Side-chain swaps in a nanobody designed against a cyclophilin-like protein

The target was a cyclophilin-like domain-containing protein from Pseudomonadota.

Target sequence: MNDAHQTAYFTANGQTFDIQLENNPTAQAFAELLPLDLTMRDHLNNEKFAALPNALPRQDQTAGYIQTGDIMLYQGGTLVVFYECFTSSYRYTRIGKINNPDQLKQALGRKDVQVKLTIE

Starting nanobody, numbered sequentially along the chain: QVQLVESGGGSAQPGGSLRLSCAVSGSTSGLIYMGWFRQAPGKQRELVARIQVLYGEANYADSVKGRFTISRDNGWNTVYLQSNSLKPEDSAVYYCNVDRYSSDSGGDEDYWGQGTQVTVSS

Nothing was measured at the bench, and all structures and effects on binding described here are computed predictions.

(1) The G30R/L54R/Y55N mutant was predicted to bind far less avidly than the starting design. Originally, the binder's Leu54 lay against target His43, Glu47 and Phe49. Its CDR2 neighbour Tyr55 nestled among target His43, Tyr74, Tyr90 and Tyr92 and hydrogen-bonded to Glu47 and Tyr92, while binder Gly30 only grazed target Asp42. The mutant could not be placed reliably. Polar replacements probably suited this aromatic surface poorly, although no swap could be blamed individually.

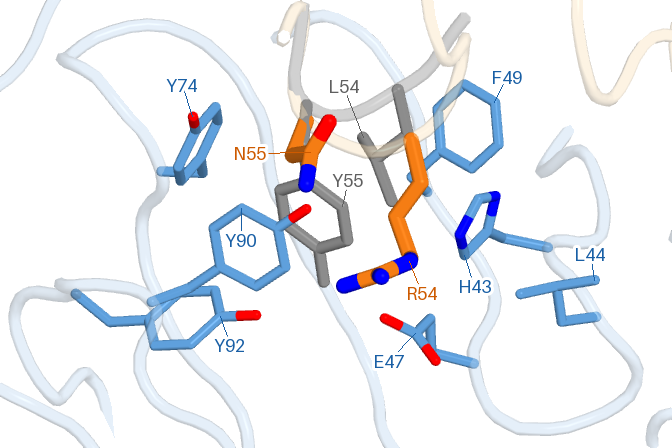
Y55N and L54R overlaid on the earlier pose near target His43, Glu47, Phe49 and Tyr92, with old side chains gray, new ones orange and target residues blue. Each close-up shows one of several predicted models, with close polar atoms joined by dashes; the text goes by what most predictions agree on, which may be fewer bonds.

(2) Y55L/S103W/D104Q was judged likely to be highly detrimental to binding relative to the starting design, still the best design so far. Leucine kept binder position 55 hydrophobic but offered neither an aromatic ring nor a hydroxyl for target Glu47 and Tyr92. In CDR3, Ser103 had brushed target Arg110, and Asp104 had lacked a stable partner. No dependable pose emerged. Loss of the tyrosine was a plausible cause, but the CDR3 swaps may have contributed.

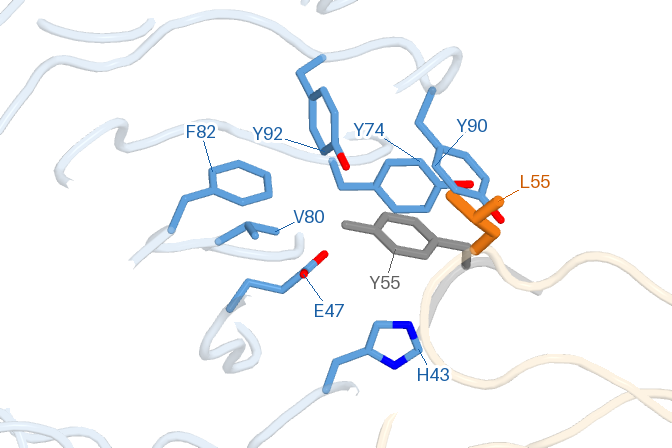
Y55L overlaid on the earlier pose, among target His43, Glu47, Tyr74, Tyr90 and Tyr92.

(3) With L54M/E57K/Y101V, the binder's modelled hold was much looser than that of the best design so far. Methionine put a more flexible chain where Leu54 had met target His43, Glu47 and Phe49, and lysine reversed the charge of binder Glu57, which had rested on target Tyr90. Valine removed a ring that had lightly touched target Asn45 and Arg110. The resulting complex was uncertain, and the effects of shape and charge could not be separated.

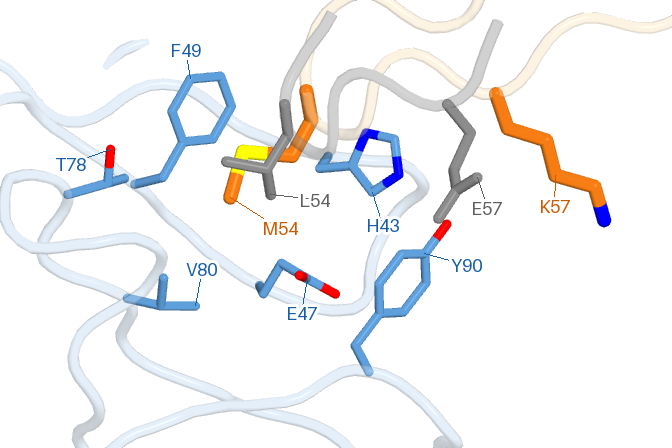
L54M and E57K with target His43, Glu47, Phe49 and Tyr90.

(4) Predicted binding after G106E remained comparable to that of the best design so far. Neither glycine nor glutamate at this CDR3 position made lasting contact with the target, which suggested room for a larger, charged side chain but little for it to engage. The swap was not retained at this step.

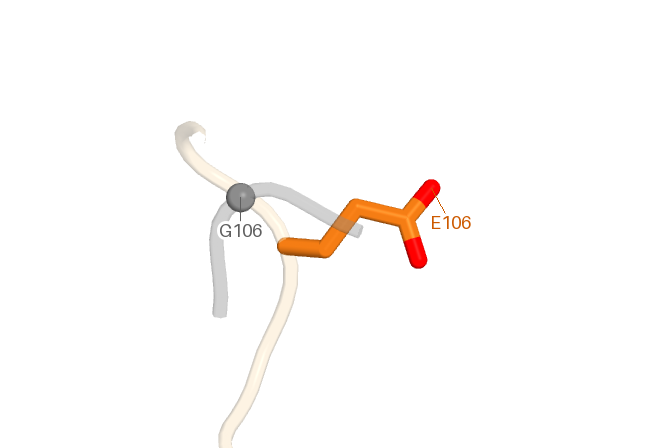
G106E, with no target residue close enough to be drawn.

(5) The Y55K mutant was expected to bind far less avidly than the best design so far. This swap isolated binder Tyr55, which, besides its ring packing and side-chain hydrogen bonds, had made a backbone hydrogen bond to target Tyr74. With lysine, no convincing binding mode was found. Lysine could in principle pair with target Glu47, but a flexible, charged chain apparently could not replace a flat ring among aromatic neighbours.

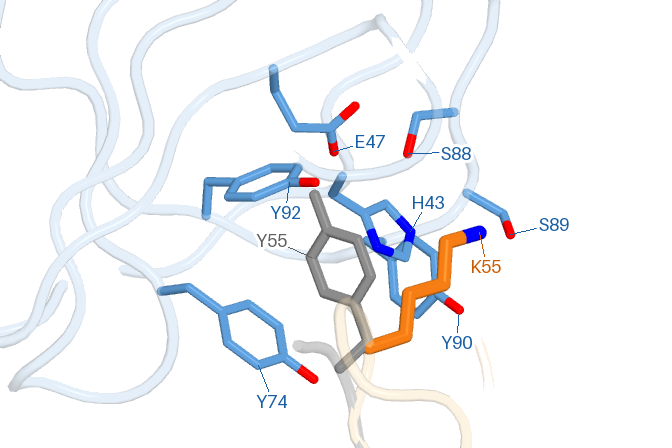
Y55K overlaid on the earlier pose, with target His43, Glu47, Tyr74, Tyr90 and Tyr92.

(6) D104R was predicted to be strongly detrimental to binding relative to the best design so far. Binder Asp104 had held no persistent contact, and the mutant had no trustworthy pose, so the contacts did not explain the result. Target Lys111 lay nearby, however, and exchanging a small acid for a long basic side chain may have introduced repulsion.

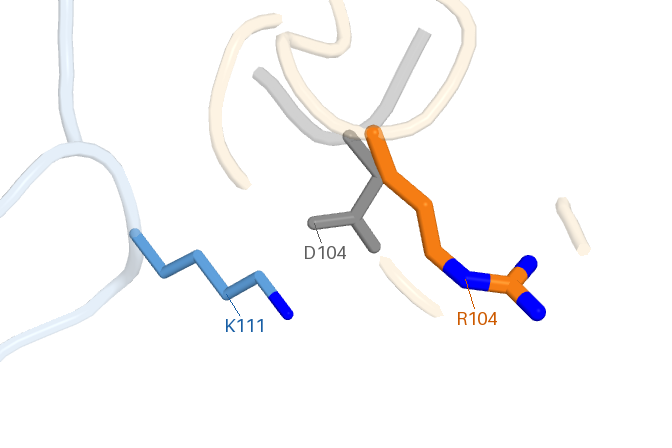
D104R overlaid on the earlier pose, near target Lys111.

(7) The computed effect of I32T/V53A/Y101A was a far looser hold than that of the best design so far. Binder Ile32, in CDR1, had leaned on target Leu44, while binder Val53 had skimmed target Phe49 and binder Tyr101 had just reached target Asn45 and Arg110. Each swap removed nonpolar surface, and the mutant's position on the target was unresolved. These modest contacts may have mattered collectively, or one loss may have dominated.

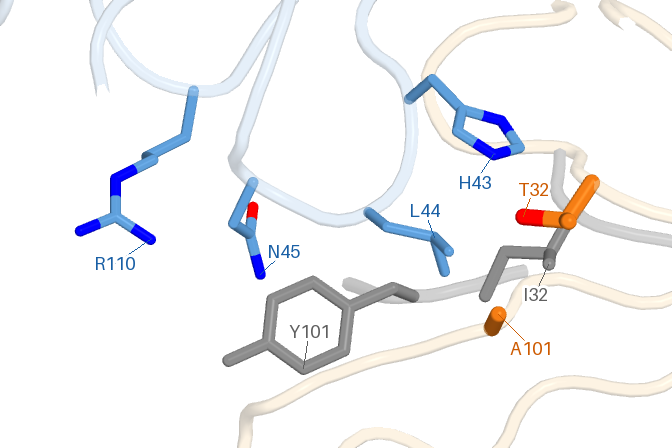
I32T and Y101A with target His43, Leu44, Asn45 and Arg110.

(8) Modelled binding after D108Y deteriorated sharply from that of the best design so far. Binder Asp108 had no regular partner on the target, whereas the tyrosine made glancing contact with target Leu44. That small addition did not account for the decline. One possibility was that the bulky ring disturbed the conformation of CDR3.

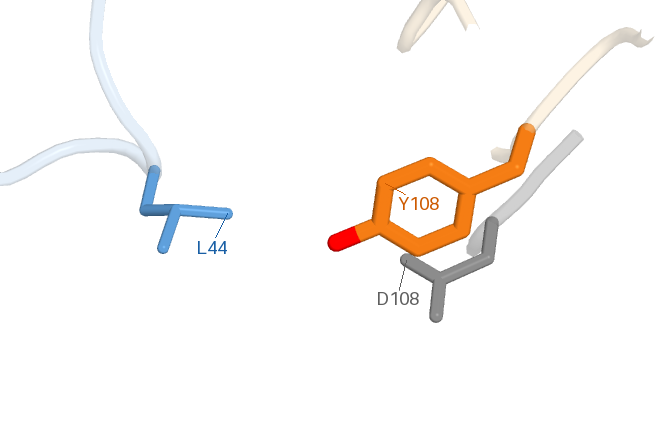
D108Y beside target Leu44.

(9) The L54V/Y55F/D104S mutant was predicted to bind much less avidly than the best design so far. Phenylalanine preserved the ring at binder position 55 but lacked the hydroxyl for hydrogen bonding to target Glu47 and Tyr92. Valine shortened the reach toward target Phe49, and serine removed a negative charge from CDR3. Although the CDR2 swaps were chemically conservative, no reliable complex was obtained. The hydroxyl may therefore have been important, but its role was not isolated.

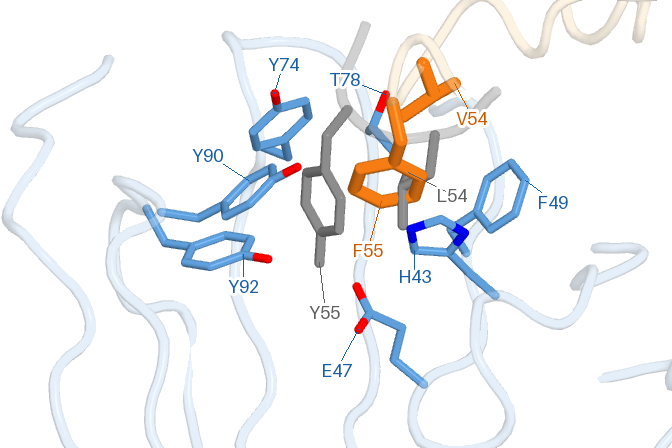
Y55F and L54V with target His43, Glu47, Phe49, Tyr74 and Tyr92.

(10) L54F/Y101Q/S103M was expected to be very harmful to binding relative to the best design so far. Phenylalanine introduced a rigid ring where binder Leu54 had fitted against target His43, Glu47 and Phe49. The other swaps altered residues that had lightly met target Asn45 and Arg110. The mutant could not be positioned with confidence, so a poor fit at position 54 remained only one candidate explanation.

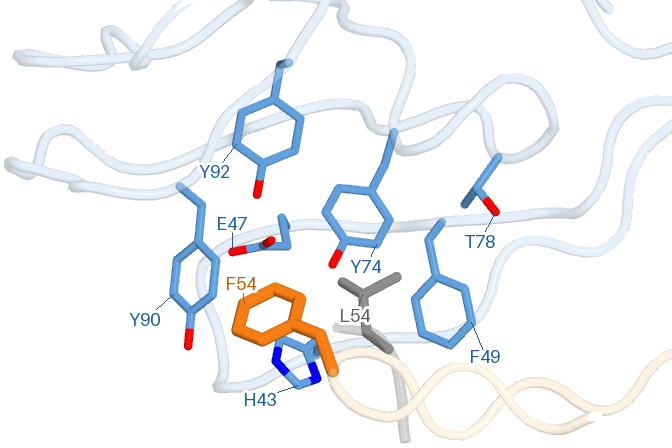
L54F with target His43, Glu47, Phe49 and Thr78.

(11) With E57L/S103G/D104N, the predicted hold was far looser than that of the best design so far. The binder lost the glutamate that had lain against target Tyr90, the serine bordering target Arg110, and the charge at position 104. No well-defined pose remained. Fewer acidic groups or a more flexible CDR3 could have been responsible, and the starting design stayed in place.

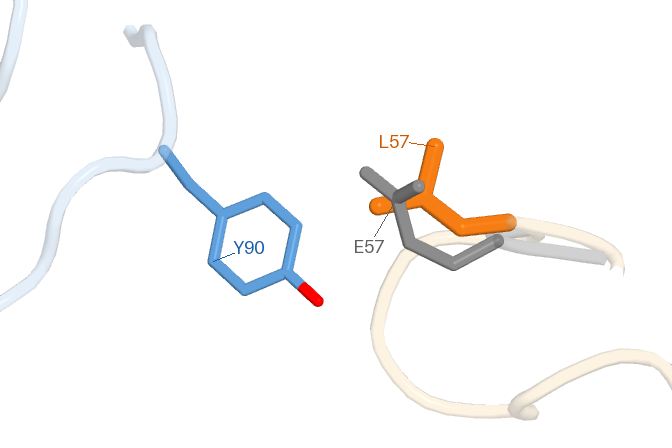
E57L overlaid on the earlier pose, beside target Tyr90.

(12) Predicted binding after I32V/G106E/D108T improved over that of the best design so far. Binder Val32 rested on target Leu44 as isoleucine had, preserving a branched, nonpolar contact. Positions 106 and 108 formed no lasting target contact before or after, so the contacts left the gain unexplained. G106E had been neutral alone, and neither of the other swaps was tested separately. All three were carried forward.

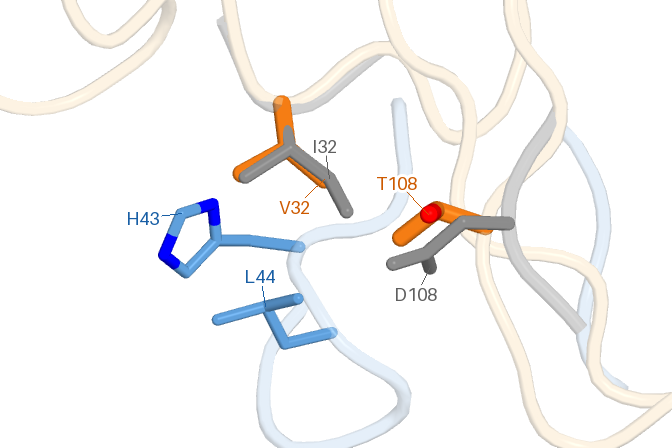
I32V and D108T with target His43 and Leu44.

(13) The Q52D mutant was expected to bind far less avidly than the best design so far, now the I32V/G106E/D108T variant. Binder Gln52 had lain against target His43 and hydrogen-bonded to target Tyr90, whereas the aspartate variant had no credible placement. The shorter side chain may have failed to reach Tyr90, and its charge may have been costly to bury at the interface.

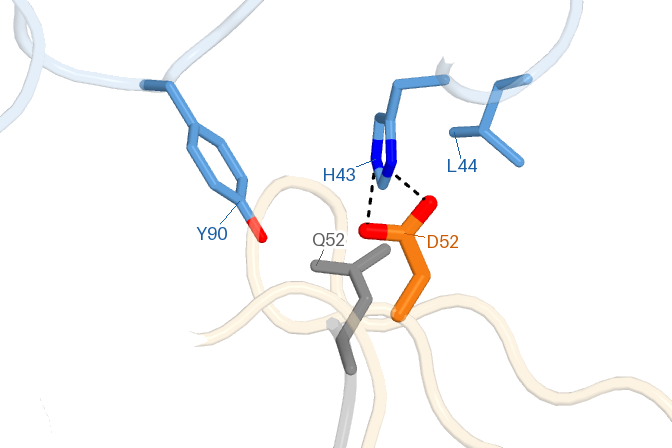
Q52D with target His43, Leu44 and Tyr90.

(14) S102D was predicted to be beneficial for binding relative to the best design so far. Neither serine nor aspartate at this CDR3 position engaged the target consistently, so no direct contact explained the improvement. The added negative charge may have complemented target Arg110 and Lys111 from a distance, or helped to settle the loop in a suitable shape. S102D was kept alongside the three earlier swaps.

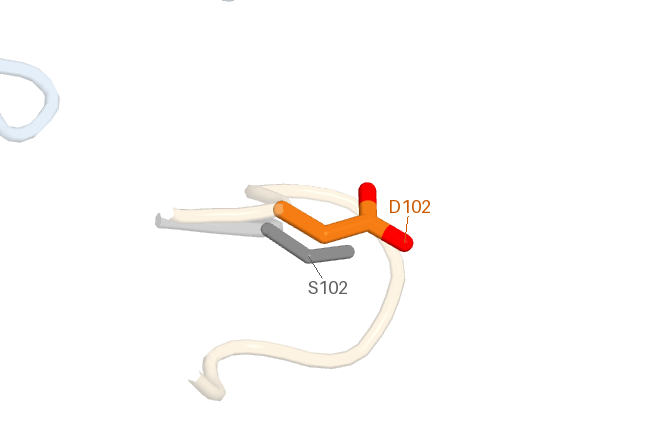
S102D, with no target residue near enough to appear.

(15) Computed binding after Y55N deteriorated greatly from that of the best design so far. Previously tried only in combination, this swap was sufficient by itself to leave the pose in doubt. Asparagine can form hydrogen bonds, but it was probably too short to reach target Glu47 and Tyr92 while also filling the space among the surrounding rings.

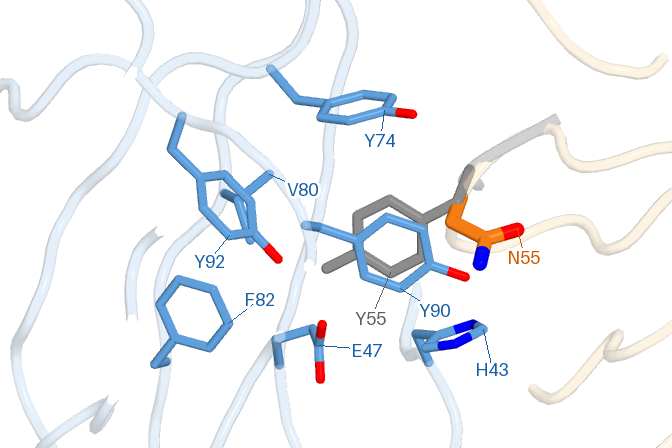
Y55N overlaid on the earlier pose, among target His43, Glu47, Tyr74, Tyr90 and Tyr92.

(16) With A58T, the modelled hold was neither appreciably tighter nor looser than that of the best design so far. Although it adjoined binder Glu57, position 58 made no sustained target contact as either alanine or threonine. The extra methyl and hydroxyl groups presumably lay outside the binding surface, and the swap was not adopted.

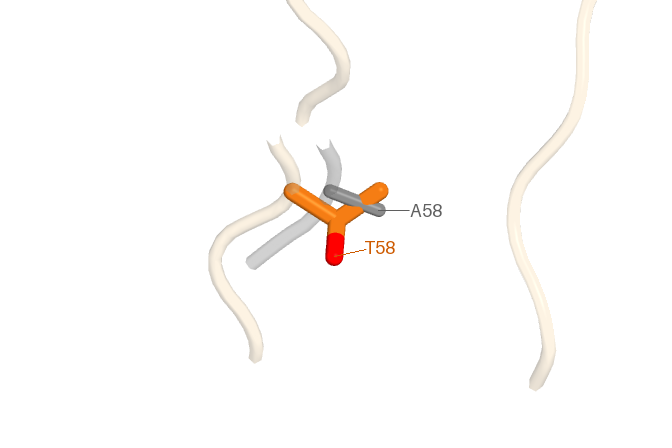
A58T, with no target residue within drawing range.

(17) The Y55P mutant was predicted to bind far less avidly than the best design so far. Proline removed the aromatic ring and hydroxyl that had engaged the target, and no secure pose was found. Because proline restricts the main chain and lacks an amide hydrogen, it may also have distorted CDR2 and compromised the backbone hydrogen bond to target Tyr74.

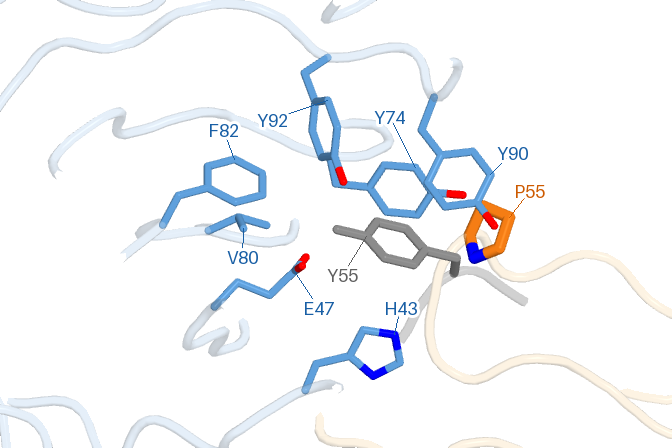
Y55P with target His43, Glu47, Tyr74, Tyr90 and Tyr92.

The best design overall was mutant 14, which carried I32V/S102D/G106E/D108T. It was predicted to bind far better than the starting nanobody, and its interface was modelled with confidence.

Final sequence: QVQLVESGGGSAQPGGSLRLSCAVSGSTSGLVYMGWFRQAPGKQRELVARIQVLYGEANYADSVKGRFTISRDNGWNTVYLQSNSLKPEDSAVYYCNVDRYDSDSEGTEDYWGQGTQVTVSS

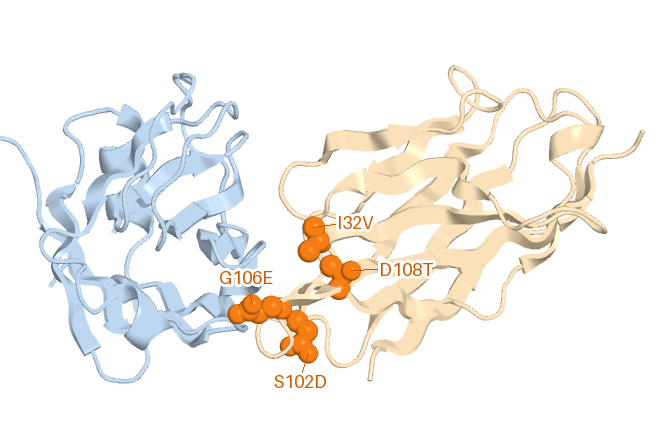
The whole final complex, with the target pale blue, the binder pale orange and the side chains that differ from the start as orange spheres.

Taken together, the predictions favored a binder anchored by CDR2. The clearest preference was for tyrosine at position 55, with its ring among target His43, Tyr74, Tyr90 and Tyr92 and its hydroxyl available to Glu47 and Tyr92. Binder Gln52 supplied a neutral amide long enough to reach target Tyr90, which binder Glu57 also contacted and hydrogen-bonded in the final model. Aliphatic side chains covered the adjoining surface, with binder Val53 and Leu54 on target Phe49 and binder Val32 on target Leu44, although these positions were changed only in combination.

Other contacts were never tested by a swap. Binder Ser29 hydrogen-bonded to target Asp112, framework residues Gly75, Trp76 and Asn77 hydrogen-bonded to target Arg41, and the Trp76 side chain lay across target Phe49, Ala50, Ala51 and Thr78.

In CDR3, the predictions appeared to favor an acidic loop. In the final model, binder Tyr101 lay against target Leu44 and Asn45, binder Ser103 met target Arg110, and binder Asp104 formed a salt bridge with target Lys111. These residues were unchanged from the start, which suggested that the retained swaps helped indirectly. The models argued against replacing Tyr55 and against aspartate at 52, arginine at 104 or tyrosine at 108. They favored keeping the CDR2 contacts intact and placing aspartate at both 102 and 104, in the loop that met the target's basic residues.